# Side-chain changes in a nanobody designed against FliT

The target was the flagellar protein FliT from Paenibacillus: MSLSNNGKDWVAEWLMQLKDYYLEILKEPSFEAYERVSSHINKCYEELAIYSIGPEHKTELQEIQRYHHQLIDIIQFEQSQLRNKMDLLDRKQAANNQYQRYQASQESFFLDRKQ

The starting nanobody, numbered sequentially rather than by an antibody scheme, was: DVQLVESGGGLVQAGGSLRLSCAASGFTYRMPTTYWGRQAPGKGREWVSGILELGGPKAYASSVKGRFTISRDNAKNTLYLQMNNLKPEDTALYYCVKSSSPFFNVIDDEDVIAYWGQGTQVTVSS

The predicted pose of the binder on its target:
Amino acid sequence: MSLSNNGKDWVAEWLMQLKDYYLEILKEPSFEAYERVSSHINKCYEELAIYSIGPEHKTELQEIQRYHHQLIDIIQFEQSQLRNKMDLLDRKQAANNQYQRYQASQESFFLDRKQ
Amino acid sequence: DVQLVESGGGLVQAGGSLRLSCAASGFTYRMPTTYWGRQAPGKGREWVSGILELGGPKAYASSVKGRFTISRDNAKNTLYLQMNNLKPEDTALYYCVKSSSPFFNVIDDEDVIAYWGQGTQVTVSS
């Protein structure tokens, strides 16, 4: 039913490759791990888009969708952690700049060194 | 109300360009896949181009690859299709779809939730 032009199930072949890339990333998940194979993943989705993917592939599609969601969650978590660090650095920068502008003398240096 | 509203269609000469927009509203959850489809008169629906929310995978039908560029503005919740070097065979009703599947062209899967726009007409004259 899902057989391709050559009697070969190219949908199954591309889905298997896509699954293998997700599994590789998920062994040690990170944005960097995703980035190393992202062009290969993009190609898999591009090639699959040529075909109508029928219901005979539903089980494998669901499996890959689970891996996709796991990857998205990991990347979104990493991005939110980076955003929080940048926000913290920006707040420290703004507070330091206000403190320096407020102080016209060197006495503010002692206050900054108070721990 | 969930809505997808396309705009930017019109009449253009062959070789010309158009930029389509799809504004999404009323969605409480982000959908991982957004794509453009088209339907020419008397023909079936053809998917054109899709983009995954992760910001990485983009896909194009072979008939438009190199001429069309899909993009997304997450802040405006708007999908774009830049169409260059338009040909008469690009004449169609263009519509956008948001889907719960990361796959662009899934047939008969009741677990996939998809929302469809009404479409915007593109007519390319020779």

Binding was never measured, and every structure and outcome described here was computed by a predictive model.

## P32F

The first step, P32F in CDR1, scored below the starting design. Proline had only grazed the target's H68, and phenylalanine found no lasting partner despite its size. The larger ring thus added nothing to the interface, while giving up proline's restraint on the loop backbone.

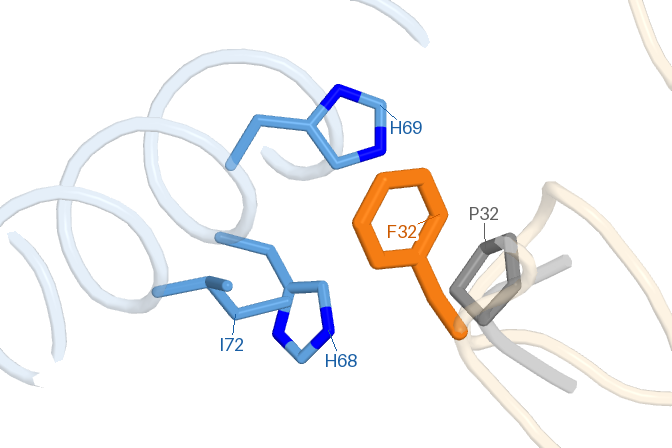
P32F is shown near target H68, H69 and I72, with the old side chain in gray, the new one in orange and target residues in blue. Only one of the repeated predictions is pictured each time, with dashes for its possible hydrogen bonds; only those that persist from model to model count as bonds in the text.

## S101G/N105K

The paired CDR3 changes S101G/N105K came out far behind the starting design in the prediction. S101 had lightly touched the target's Q65, while N105 had hydrogen-bonded to the backbone of target Y51 and paired, main chain to main chain, with target I53. Afterwards, the binder could not be placed reliably. Glycine may have loosened the loop, or lysine may have fitted poorly against the target backbone, but the two effects could not be separated.

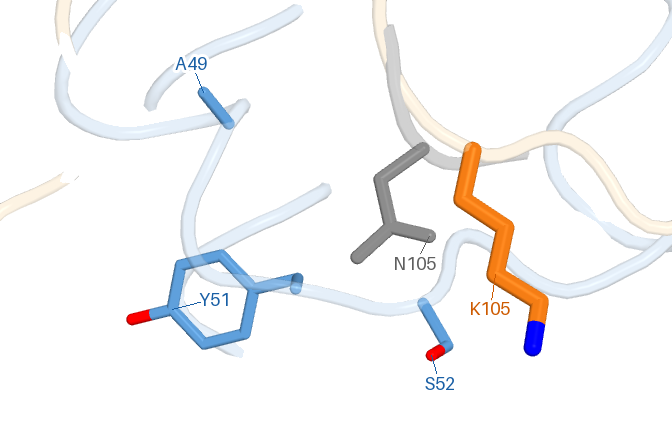
N105K is shown with target A49, Y51 and S52.

## G56D/P102A

Combining G56D in CDR2 with P102A in CDR3 left the design about level with the start. Aspartate, like the glycine before it, only brushed the target's Y34 and N42. P102 had rested against target Y45, Q65 and H68; in a shifted pose, alanine kept only Q65 but gained a backbone hydrogen bond to it. The new bond may have offset the lost packing, although neither change was tested alone.

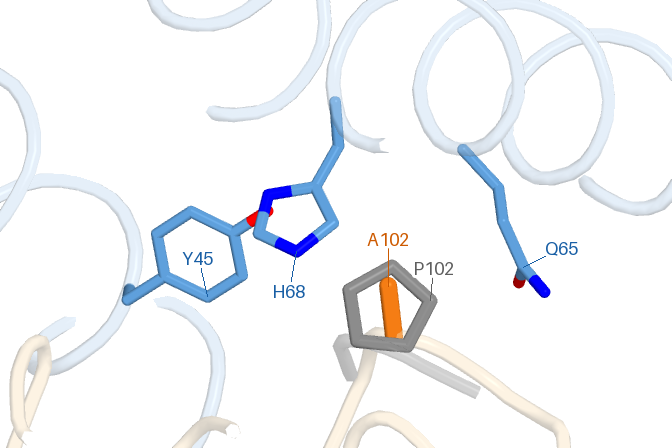
P102A is shown with target Y45, Q65 and H68.

## Y29F

Y29F, which removed a hydroxyl group from CDR1, was predicted to diminish binding. Neither ring made a persistent contact with the target, so the contacts did not explain the result.

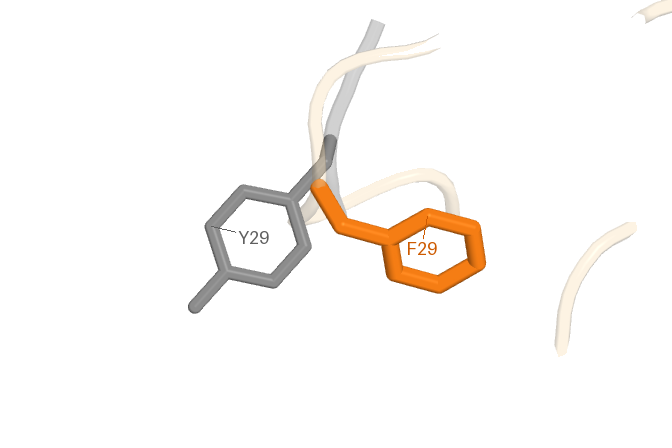
Y29F is shown with no target residue near enough to be drawn.

## I107V

Shortening a CDR3 side chain with I107V made no appreciable difference to the prediction. Valine preserved the packing against the target's S52 and the main-chain hydrogen bond to target I53, losing only the contact with target G54. The extra carbon of isoleucine apparently contributed little along this target loop.

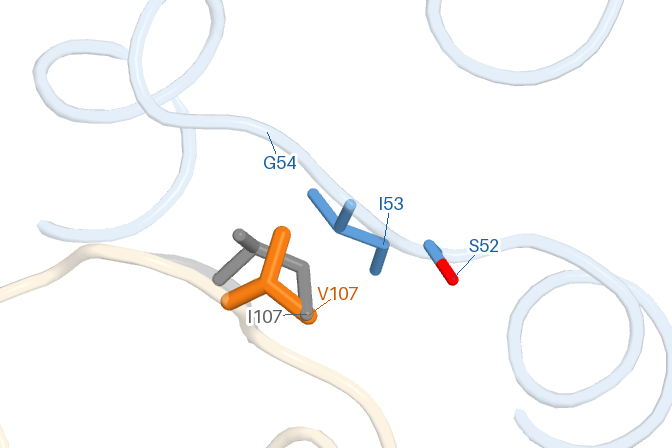
I107V is shown with target S52, I53 and G54.

## F103I

F103I, also in CDR3, scored on a par with the starting design. Phenylalanine had occupied a hydrophobic pocket formed by the target's L15, L18, Y45, L48, I53, L61 and I64, of which isoleucine reached only Y45, L48 and I53. The pose shifted, bringing binder P102 against target L61 and binder F104 against target Y45, although binder N105 lost its main-chain bond to I53. Neighbouring residues may therefore have compensated for the smaller side chain.

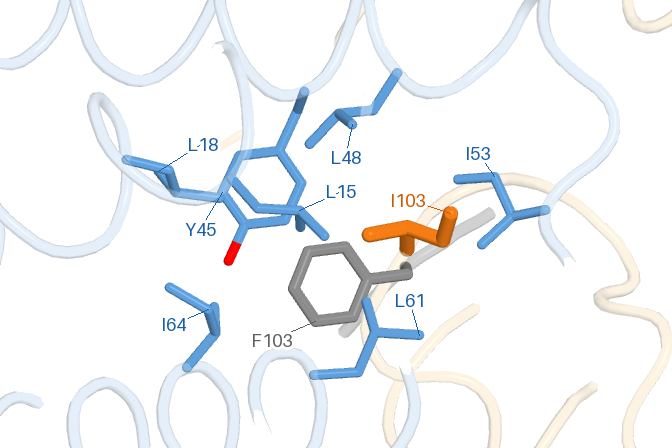
F103I is shown among target L15, L18, Y45, L48, I53, L61 and I64.

## N105M

With N105M in CDR3, the design fell behind in the prediction. Methionine exchanged the asparagine's hydrogen bonds to the backbone of target Y51 and I53 for packing against target Y45, L48, A49 and I53. Binder V106 and D108 now paired with the I53 backbone, and binder F103 lost touch with target L18 and L48. A plausible reading is that methionine competed with F103 for the same hydrophobic surface and rearranged the loop.

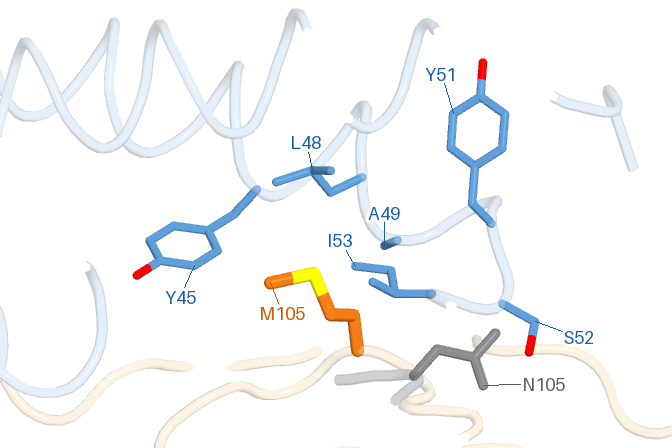
N105M is shown with target Y45, L48, A49, Y51, S52 and I53.

## P102T

P102T in CDR3 scored above the starting design and became the running best. Threonine gave up proline's packing on target Y45, retained target Q65 and H68, and formed a backbone hydrogen bond to Q65. Unlike proline, it has an amide hydrogen to donate. Alanine had made such a bond without any overall gain, however, so threonine's hold on H68 may also have mattered. Elsewhere, the backbone of binder Y60 bonded to target E46, while binder L54 lost target I75.

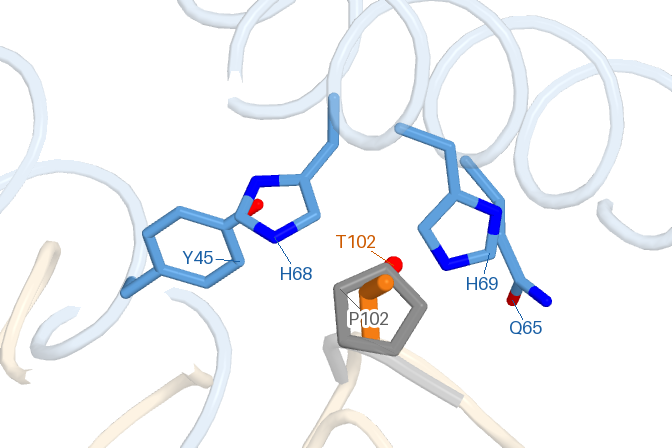
P102T is shown with target Y45, Q65, H68 and H69.

## P57A/I107F

Added to the P102T design, P57A in CDR2 and I107F in CDR3 were together predicted to boost binding, and both were carried forward. In the running best, P57 had lain against the target's I41 and Y45; alanine lay against N42 instead. F107 kept the main-chain bond to target I53, left S52, and extended past G54 to P55 and K58, where a broad ring could cover a proline and the aliphatic part of a lysine.

The pose also moved. Binder L54 gained packing on target Y34, H68 and L71, while binder R30 lost its salt bridge to target D73 and binder E53 its hydrogen bond to H68. Better nonpolar packing may have outweighed these polar losses, but neither change could be credited individually.

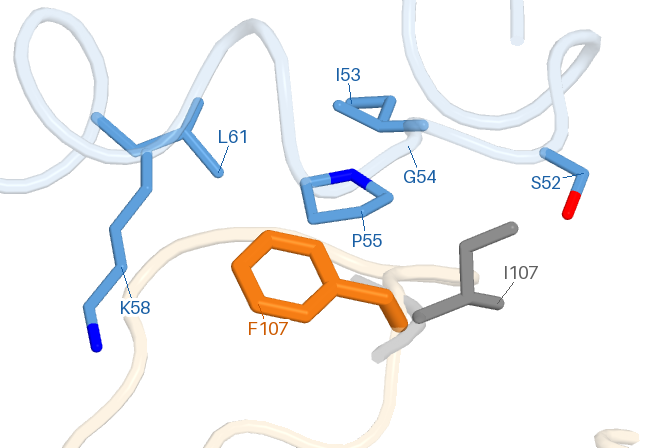
I107F is shown with target S52, I53, G54, P55, K58 and L61.

## E53R/D111G

E53R in CDR2 with D111G in CDR3 scored far below the running best. E53 had made only glancing contact with the target's F109, near its C-terminus, whereas D111 had formed a salt bridge with target K58. With both acidic groups gone, no dependable binding pose emerged. The charge reversal, the lost salt bridge or the flexibility of glycine could each have contributed.

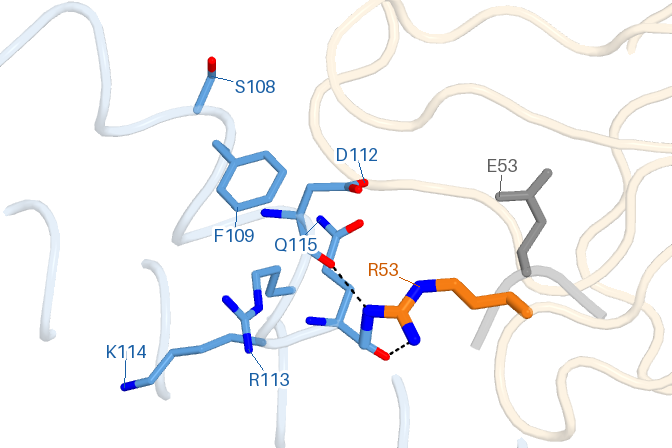
E53R is shown near target S108, F109, D112, R113, K114 and Q115.

## S101R

The CDR3 change S101R came out behind the running best in the prediction. Serine had by this stage formed a hydrogen bond to the target's Q65, whereas arginine merely skimmed Q65 and L61. Binder D109 also stopped packing against target K58. The long, charged side chain seemed a poor substitute for a short polar one so close to the target helix.

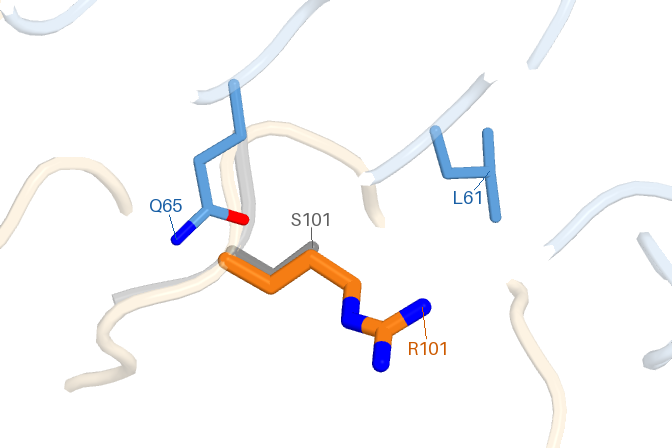
S101R is shown with target L61 and Q65.

## T102P

T102P, which restored the original CDR3 proline, scored above the running best and replaced it. Threonine had been hydrogen-bonded to the target's Y45 and packed against Y45, Q65 and H68; proline kept the packing without the bond. Binder S101 lost its bond to Q65, but binder P32 settled against target H68 and H69, and binder A57 reached target E46. The preference at position 102 had thus reversed once A57 and F107 were present, perhaps because a rigid proline suited the shifted pose.

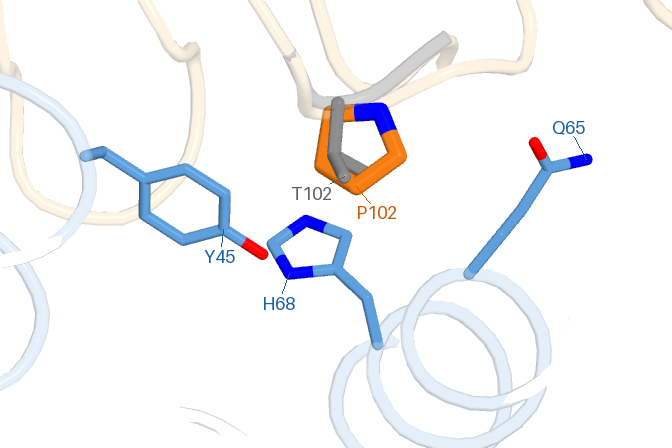
T102P is shown with target Y45, Q65 and H68.

## G55H

Introducing G55H into CDR2 was predicted to diminish binding relative to the new running best. The glycine backbone had hydrogen-bonded to the target's N42. Histidine packed against target Y34 and N42 but lacked that bond, and binder A57 lost its contact with target E46. The absence of a side chain had probably allowed the loop to lie close to the helix.

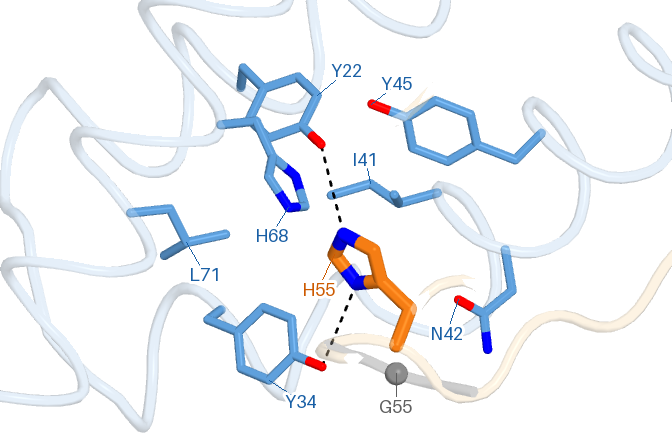
G55H is shown with target Y22, Y34, I41, N42, Y45, H68 and L71.

## S100A

S100A in CDR3 scored much the same as the running best and was not retained. The serine's backbone had bonded to the target's Q65 and H69. Alanine kept the H69 bond, and binder F104 gained packing on target Y45. Since this position engaged the target through its main chain, the hydroxyl was apparently dispensable.

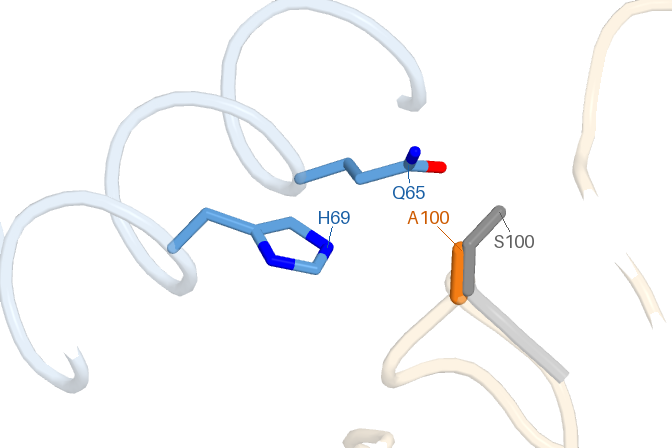
S100A is shown with target Q65 and H69.

## D109K

The CDR3 charge reversal D109K came out level with the running best in the prediction and was not adopted. Aspartate had packed against the target's K58 and formed a salt bridge with it; lysine had no stable partner. As the pose shifted, binder D111 and F107 also lost K58, while binder R30 gained a salt bridge to target E107 and binder L54 packed on target F109. These new contacts near the target's C-terminus may have masked the loss.

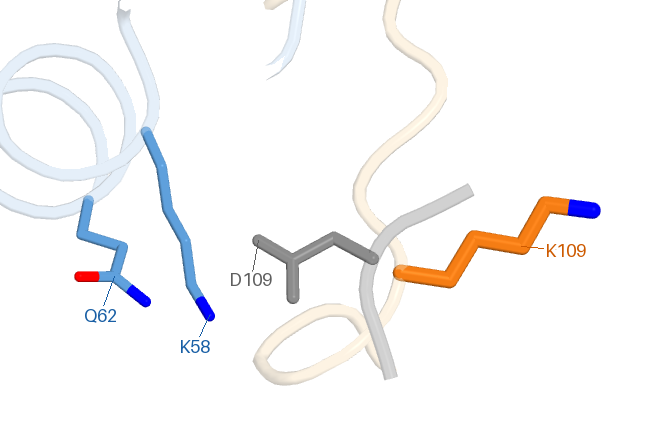
D109K is shown with target K58 and Q62.

## The final design

The best design overall came from the T102P step and differed from the start only by P57A/I107F. It scored far above the starting nanobody, and its interface was predicted with confidence.

Its sequence was: DVQLVESGGGLVQAGGSLRLSCAASGFTYRMPTTYWGRQAPGKGREWVSGILELGGAKAYASSVKGRFTISRDNAKNTLYLQMNNLKPEDTALYYCVKSSSPFFNVFDDEDVIAYWGQGTQVTVSS

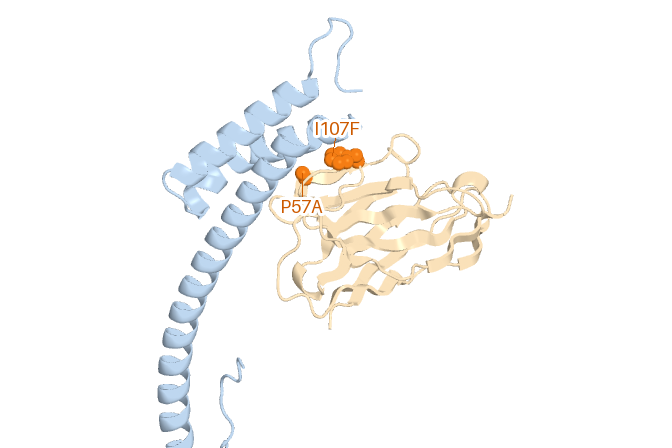
The final complex is shown with the target in pale blue, the binder in pale orange and the side chains that differ from the start as orange spheres.

## What the predictions favored against FliT

The predictions favored an interface carried mainly by CDR3 and CDR2. Binder position 103 placed a hydrophobic side chain among target L15, L18, Y45, L48, L61 and I64, with phenylalanine reaching further than the tolerated isoleucine. Binder L52 and L54, never varied, added nonpolar packing across target Y34, Y45, H68, L71 and I75. Binder N105 and F107 paired with the backbone of target I53, and the best combination was an aromatic ring at 107, alanine at 57 and proline at 102, although threonine was preferred at 102 before the other two were in place. Binder D109 and D111 complemented the charge of target K58, but the acid at 109 was replaceable in a different pose.

Small residues were favored where the binder approached the target helices, notably glycine at 55, serine or alanine at 100, and serine at 101. The predictions argued against added bulk at 32, 55 and 101, methionine at 105 and removal of the Y29 hydroxyl. Most of all, they disfavored S101G/N105K and E53R/D111G, pairs that each introduced a positive charge together with a glycine in CDR3.